The target is a bacterial virulence factor domain-containing protein.

Target sequence: MAPQLYLPLRRRPRGKLRADPGPTHVASAVVTEYQILYWRHIPAQVRVFDGRRPQSRQLPPRFQLDIDRVAMDEGLAGTDDYLSQWQWTERQHRVGEPAVLLEKLVTELVEEYDRSTGS

Starting minibinder: MNLKKYTKEQKKFIKEVMEFFKELKKSGKLSKKEIRKKFAKFLIKLGNMDDEETFKELKKFMIELAKLL

A model of the two together, with the target as the first chain:
Amino acid sequence: MAPQLYLPLRRRPRGKLRADPGPTHVASAVVTEYQILYWRHIPAQVRVFDGRRPQSRQLPPRFQLDIDRVAMDEGLAGTDDYLSQWQWTERQHRVGEPAVLLEKLVTELVEEYDRSTGS
Amino acid sequence: MNLKKYTKEQKKFIKEVMEFFKELKKSGKLSKKEIRKKFAKFLIKLGNMDDEETFKELKKFMIELAKLL
């Protein structure tokens, strides 16, 4: 029974006294809701919710350059077609403090995008 | 559109959008690239608000204005 003796020991060595590392310990139990704003397949912004106003972060400027390039290449004649492509994902959840998760999500999106485009 | 249901911050955003569309219609000097850049900034700003329903409504409002250009 593997876990029998490890469960208590695992949490112990450090982390906390269980009780400790105080505030960060409390925060480690947080499940954070988030969404990603896309233009078509290109991400533009991430937001996370902490029970009040969302915290958000725009992806690096090259993402906007790519959105504009694709819109131009597709010959989107009407501004209405361009505007209609802006959409939020469904709300999703992940363990982590909002600010920490926000940075992690941006990093993951950048890396995934660069991998998919050979950048 | 019924402005009474919007917050002060949302009303300010709506006014900024309307002023931009008036400028587009009046001057006609902005390139499509510049227009898309400005709209991207509007959508990013709108995305910083709490209200997904407001995002959908104001995006639709911008789309309807764009059809009139």
């Amino acid at each position: 029974m593997a876990p029998q003796l490890y469960l208590p020991l695992r949490r112990r060595p450090r982390g906390k006294l269980r009780a400790d590392p105080g505030p960060t310990h409390v925060a480690s139990a947080v499940v954070t809701e988030y969404q990603i704003l896309y233009w078509r397949h290109i991400p533009a912004q991430v937001r996370v919710f902490d029970g009040r106003r969302p915290q958000s972060r725009q992806l690096p400027p090259r993402f906007q350059l790519d959105i504009d390039r694709v819109a131009m290449d597709e010959g989107l004649a009407g501004t209405d077609d361009y505007l209609s492509q802006w959409q939020w994902t469904e709300r999703q959840h992940r363990v982590g403090e909002p600010a920490v998760l926000l940075e992690k999500l941006v990093t993951e999106l950048v890396e995934e995008y660069d991998r998919s485009t050979g950048s | 559109m019924n402005l009474k249901k919007y917050t002060k911050e949302q009303k300010k955003f709506i006014k900024e959008v309307m002023e931009f569309f008036k400028e587009l219609k009046k001057s006609g000097k902005l390139s499509k690239k510049e227009i898309r850049k400005k709209f991207a900034k509007f959508l990013i700003k709108l995305g910083n608000m709490d209200d997904e329903e407001t995002f959908k409504e104001l995006k639709k409002f911008m789309i309807e204005l764009a059809k009139l250009l």

Nothing here was measured in a laboratory: the structures and the effects on binding are all computational predictions.

## Round 1: I44F

We begin in the binder's second helix, where Ile44 lay against target strand residues Ala44, Gln45 and Gln58. With phenylalanine there, predicted binding was weaker. The ring kept both glutamines but lost the alanine, and binder Asn48 lost its hydrogen bond to target Gln45. A bulky ring probably fitted this surface less well than a compact, branched side chain.

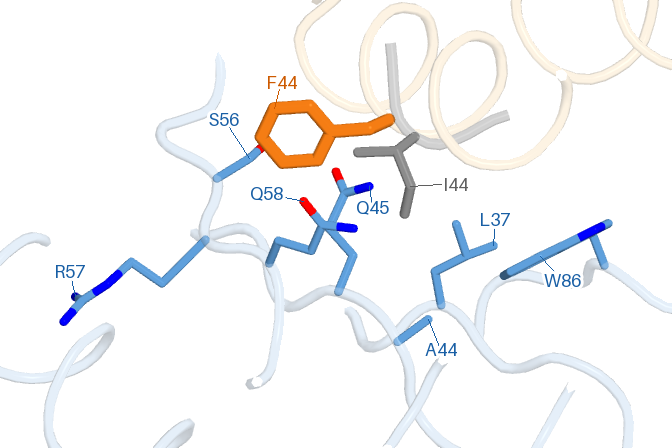
I44F near target Ala44, Gln45 and Gln58, with the old side chain gray, the new one orange and target residues blue. Each close-up shows one of several predicted models, with close polar atoms joined by dashes; the discussion ignores those that don't recur across predictions.

## Round 2: K32L + G47D

Both swaps fell in the second helix. Binder Lys32 only grazed target Ala77, while Gly47 made a backbone hydrogen bond to target Arg47. The pair was computed to be highly unfavorable, and no reliable bound arrangement emerged. Aspartate may have crowded a close approach that glycine allowed, but neither swap was tested alone.

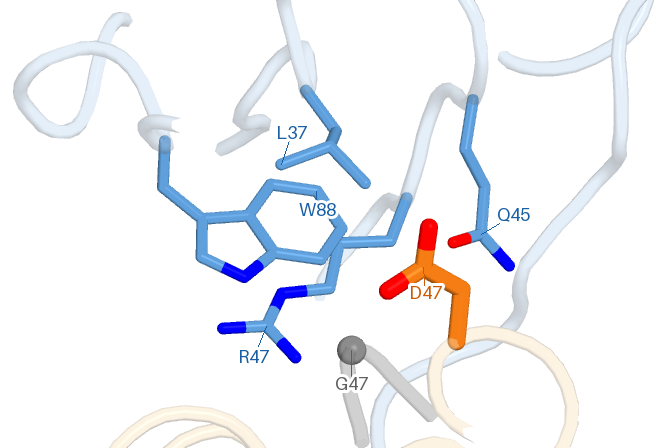
G47D beside target Leu37, Gln45, Arg47 and Trp88.

## Round 3: M62F

In the binder's third helix, Met62 just brushed target Leu83. As phenylalanine, it gave a much weaker modelled interaction. The ring came no closer to real contact, while binder Arg36 lost its salt bridge to target Asp68 and binder Ile44 lost packing. Perhaps the extra bulk shifted the binder's helices.

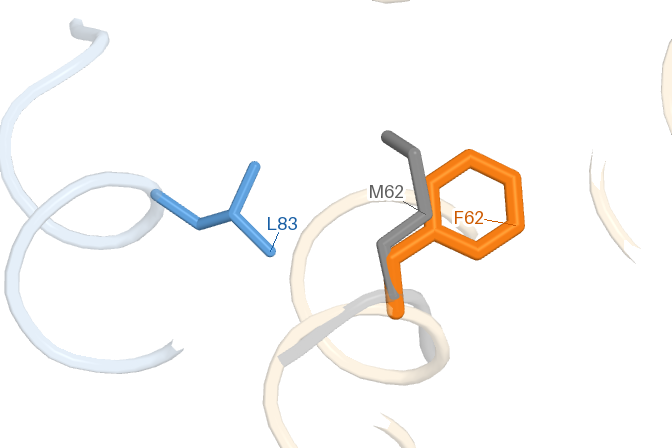
M62F next to target Leu83.

## Round 4: R36K

Binder Arg36, in the second helix, formed a salt bridge with target Asp68 and met target Tyr82 through packing and a backbone hydrogen bond. The lysine version was predicted to bind far more weakly. It retained only the packing, and the binder's loop lost contacts too. Charge alone was evidently insufficient, suggesting that arginine's reach and broad, flat tip mattered.

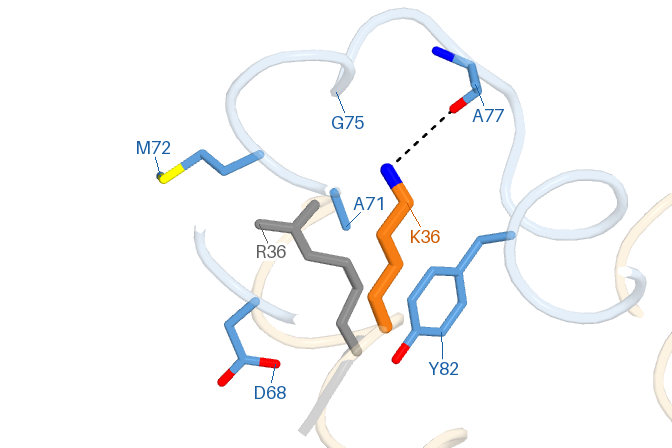
R36K among target Asp68, Ala71, Met72 and Tyr82.

## Round 5: K59R

Here we have the reverse exchange, at third-helix Lys59, which hydrogen-bonded to the backbone of target Ser84 and Trp86. Predicted binding became much weaker. Arginine kept those bonds and even added packing against Trp86, so the local contacts do not explain the result. Farther away, binder Asp50 lost touch with target Pro54, and binder Glu52 lost its salt bridge to target Arg91.

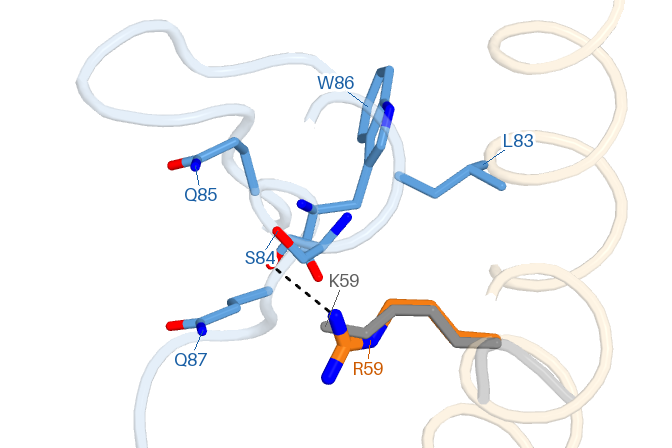
K59R along target Ser84, Gln85 and Trp86.

## Round 6: I44F + E52D

This round combined phenylalanine at binder Ile44, the neighbor of target Ala44, Gln45 and Gln58, with a shortening of third-helix Glu52. That glutamate hydrogen-bonded to target Gln35 and paired with target Arg91. The modelled interaction got weaker.

Asp52 kept both partners and added a salt bridge to target Arg47. Phe44 reached target Ser56 but again lost Ala44, and binder Asn48 again let go of target Gln45. Since I44F was unfavorable alone, it could account for this result.

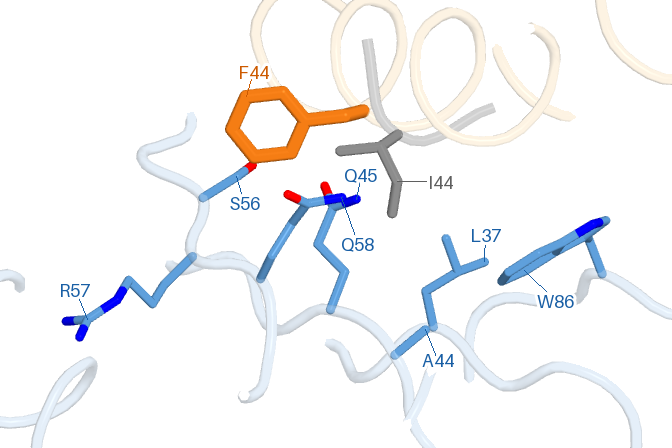
I44F facing target Ala44, Gln45, Ser56 and Gln58.

## Round 7: E52D + K59A

Next, two third-helix residues changed together: Glu52, the partner of target Gln35 and Arg91, and Lys59, which held the backbone of target Ser84 and Trp86. The combination was computed to be strongly unfavorable, with no dependable placement on the target. Alanine cannot make lysine's side-chain hydrogen bonds, making it the likelier cause, although it was not tested separately.

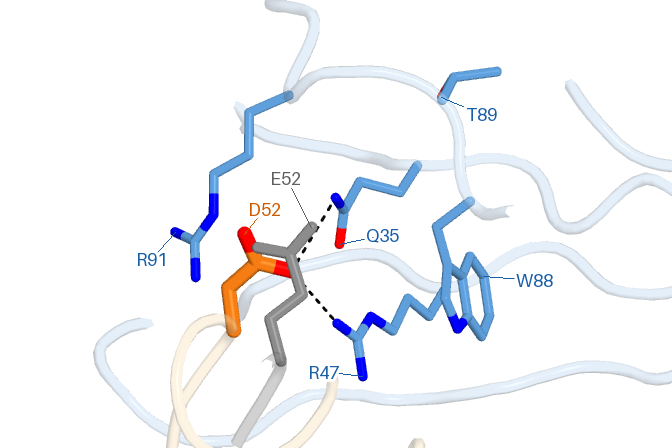
E52D near target Gln35, Arg47 and Arg91.

## Round 8: E52P

Proline then replaced binder Glu52, with its links to target Gln35 and Arg91. This design was predicted to bind much more weakly. Pro52 merely skimmed target Arg47 and Arg91, and binder Met49 lost its backbone hydrogen bond to Arg47. Removing an acid from between the target's arginines was probably costly, and new polar contacts elsewhere did not compensate.

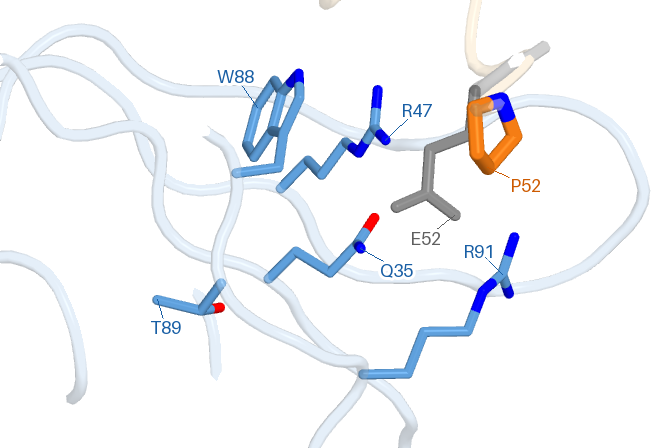
E52P beside target Gln35, Arg47 and Arg91.

## Round 9: K33E

Binder Lys33 sat in the second helix, in marginal contact with target Asp68. Reversing its charge made predicted binding weaker. Glu33 found no lasting partner, and nearby binder Arg36 lost both its salt bridge to Asp68 and its hydrogen bond to target Tyr82. Repulsion between the acids may have unsettled this edge of the interface.

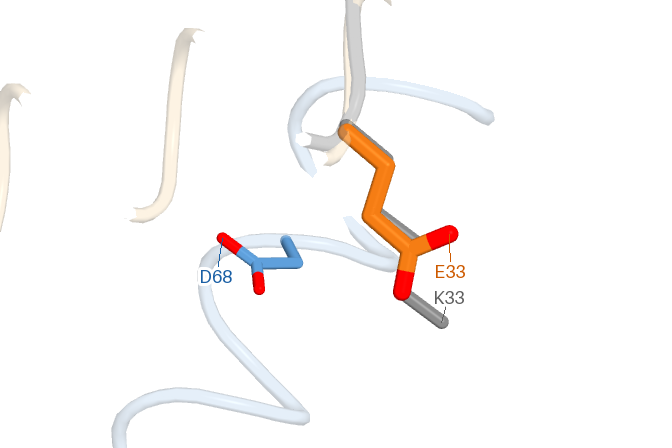
K33E opposite target Asp68.

## Round 10: F55P

Within the binder's third helix, Phe55 rested against target Leu37 and Trp88. Proline was computed to be very unfavorable, leaving no trustworthy model of the complex. It likely did double damage, removing a large hydrophobic side chain and interrupting the helix's backbone hydrogen bonding.

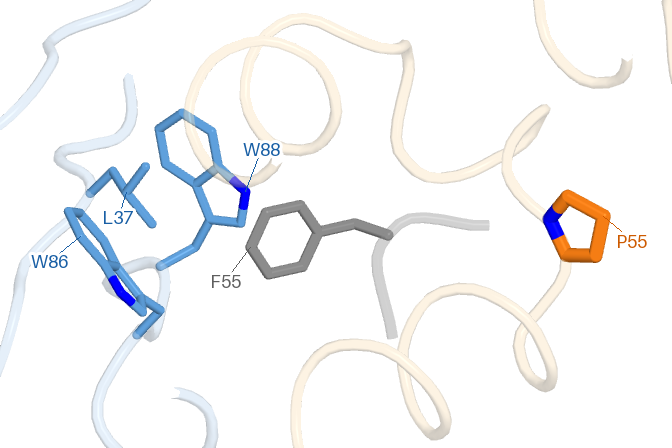
F55P laid onto the parent's pose, near target Leu37, Trp86 and Trp88.

## Round 11: D50S

Now we move to the loop between the binder's second and third helices, where Asp50 leaned against target Pro54. With serine, the modelled interaction got stronger. Ser50 made a backbone hydrogen bond to target Arg47, taking over from binder Met49. A small, neutral residue may have let the loop settle more comfortably. This design became the parent sequence.

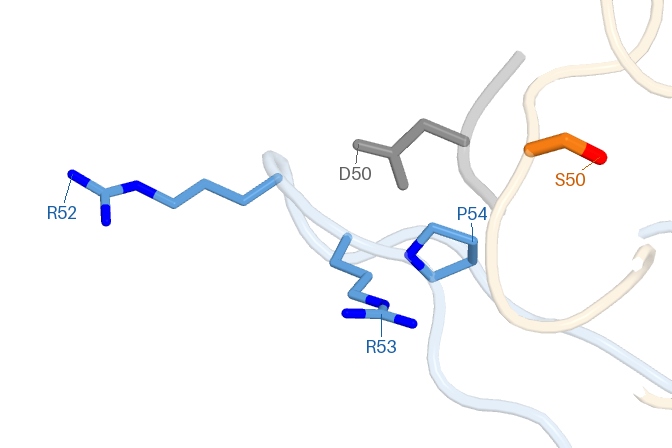
D50S near target Arg52, Arg53 and Pro54.

## Round 12: L43P + I44Y

In the new parent's second helix, Leu43 touched target Trp86. Binder Ile44 contacted target Ala44, Gln45 and Gln58, now with a backbone hydrogen bond to Gln45 as well. Swapping both left predicted binding far weaker, and the binder could not be placed with confidence. Proline could have broken the helix, and tyrosine could have shared phenylalanine's poor fit; their effects cannot be separated.

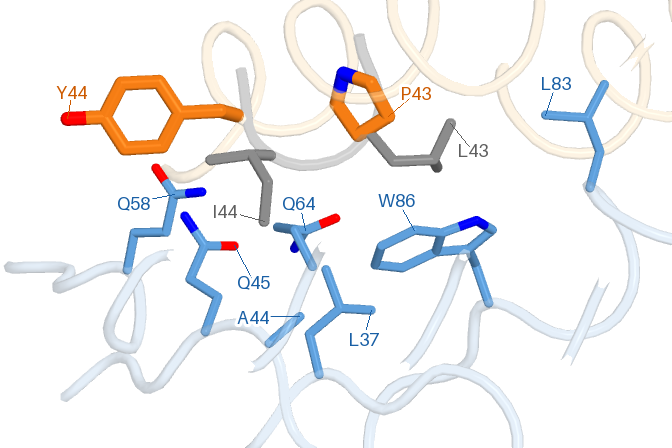
L43P + I44Y laid onto the parent's pose, near target Ala44, Gln45, Gln58 and Trp86.

## Round 13: I44F

Phenylalanine was also tried alone in the Ser50 parent, replacing the isoleucine that met target Ala44, Gln45 and Gln58. The variant was predicted to bind more weakly. Phe44 lost the Ala44 contact and the backbone bond to Gln45, and binder Asn48 once more lost its own bond to that glutamine. The repeated pattern suggests that a ring here disturbs the neighboring hydrogen bonds.

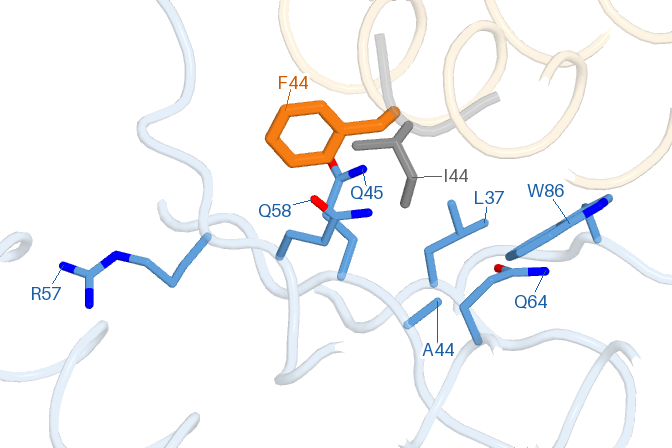
I44F in the Ser50 parent, beside target Ala44, Gln45 and Gln58.

## Round 14: F39Q + A66L

Binder Phe39, in the second helix, lay against target Thr79 and Leu83; binder Ala66, in the third, touched target Thr79 and Asp80. The double swap made the modelled interaction much weaker.

Gln39 hydrogen-bonded to the backbone of target Gly78 and contacted Tyr82 and Leu83, while Leu66 met Gly78, Thr79 and Leu83. Binder Arg36 lost its hydrogen bond to target Tyr82. Either a polar group in a hydrophobic patch or added bulk at 66 might have been responsible.

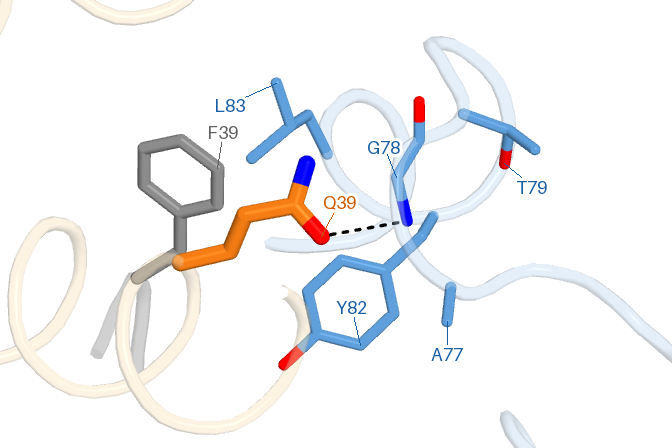
F39Q near target Gly78, Thr79, Tyr82 and Leu83.

## Round 15: F39M + F55M

Methionine replaced both binder Phe39, over target Thr79 and Leu83, and binder Phe55, over target Leu37 and Trp88. Predicted binding stayed about the same, and the parent sequence was retained. Met39 added target Tyr82 to the old contacts, while Met55 kept Trp88 and traded Leu37 for target Arg47. Flexible hydrophobic side chains could apparently stand in for the rings, at least as a pair.

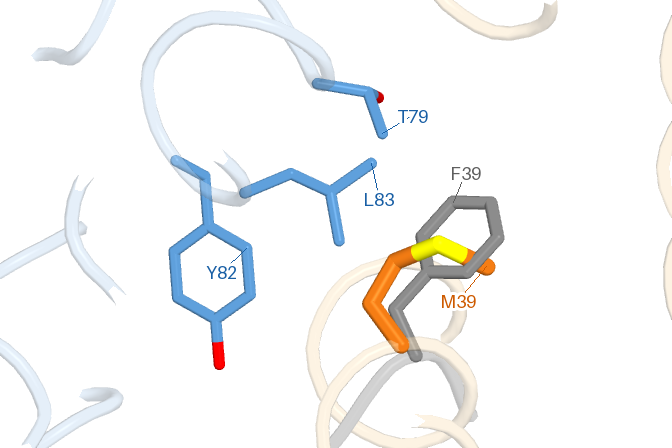
F39M against target Thr79, Tyr82 and Leu83.

## Round 16: A40G + E52R

Second-helix Ala40 touched target Trp86, and in this parent binder Glu52 hydrogen-bonded to target Gln35. Changing both was computed to be highly unfavorable. Gly40 made only glancing contacts, and Arg52 left Gln35 for a salt bridge with target Glu90. Glycine may have loosened the helix, or the positive charge may have suited the nearby target arginines poorly.

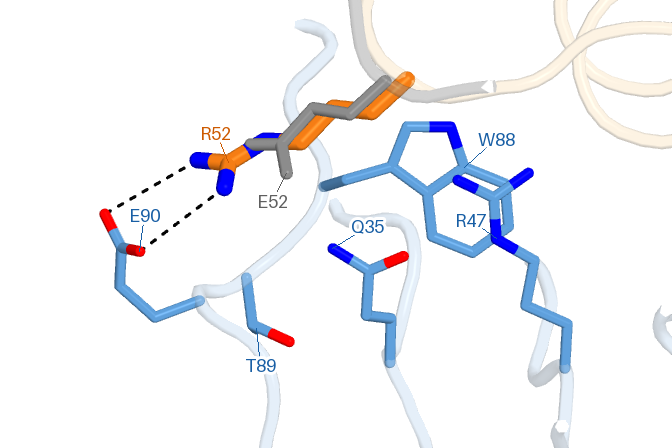
E52R near target Gln35, Arg47 and Glu90.

## Round 17: K33R

We return to binder Lys33, which in this parent rested against target Asp68. Arginine left the modelled interaction essentially unchanged, so the swap was not carried forward. Arg33 did add a salt bridge to Asp68, but an exposed ion pair competes with water and may contribute little.

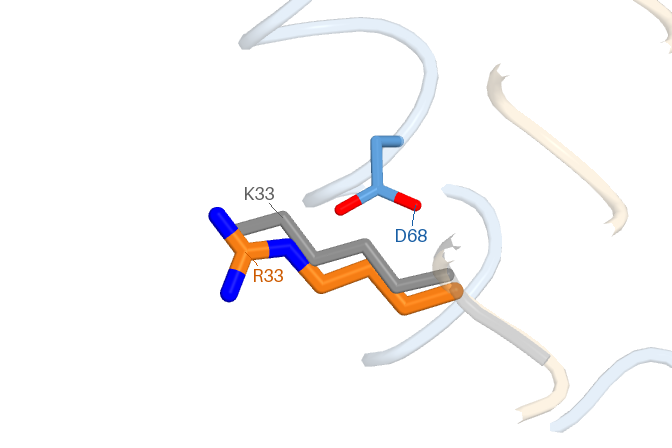
K33R alongside target Asp68.

## Round 18: L43I + E52D

These swaps altered binder Leu43, which touched target Trp86, and binder Glu52, which hydrogen-bonded to target Gln35. The design was predicted to bind more tightly and became the parent sequence.

Ile43 contacted target Leu83 as well as Trp86. Asp52 kept Gln35 and formed salt bridges with target Arg47 and Arg91, as it had in round 6. These gains apparently outweighed losses at binder Arg36, Ala40 and Ile44, though neither swap can be credited alone.

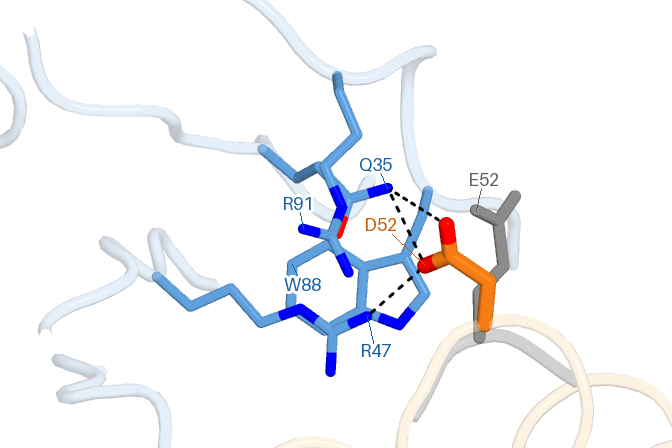
E52D among target Gln35, Arg47, Trp88 and Arg91.

## The overall design and what the target wants

The best design carried L43I + D50S + E52D. Its predicted binding was much stronger than that of the starting minibinder, and its interface was modelled with confidence.

Final sequence: MNLKKYTKEQKKFIKEVMEFFKELKKSGKLSKKEIRKKFAKFIIKLGNMSDDETFKELKKFMIELAKLL

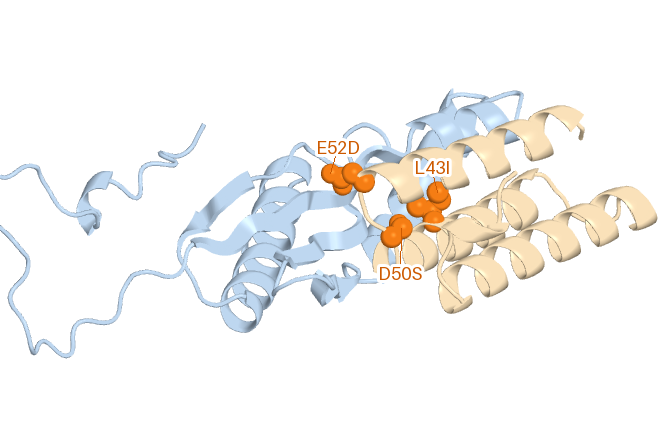
The final complex, with the target pale blue, the binder pale orange and side chains that differ from the start as orange spheres.

So what did the predictions favor? First, they favored hydrophobic side chains at binder positions 39, 43 and 55, covering target Tyr82, Leu83, Trp86, Leu37 and Trp88. Phenylalanine or methionine served at 39 and 55, and the best design had isoleucine at 43. Isoleucine was consistently preferred to phenylalanine at binder position 44, against target Gln45 and Gln58.

Second, they favored a polar network around the binder's loop. Binder Gly47 and Ser50 made backbone hydrogen bonds to target Arg47, binder Asn48 engaged target Gln45 and Ser56, and a short acid at 52 reached target Gln35, Arg47 and Arg91.

Third, the identity of the binder's basic residues mattered: arginine was preferred at 36, beside target Tyr82, and lysine at 59, facing the backbone of target Ser84 and Trp86. Either served at 33.

The predictions argued against an acid at binder position 33, aromatic bulk at 44 or 62, and proline in the contacting helices. They also cast doubt on aspartate at 47, glutamine at 39, glycine at 40, arginine at 52, alanine at 59 and leucine at 66, each tested only alongside another swap.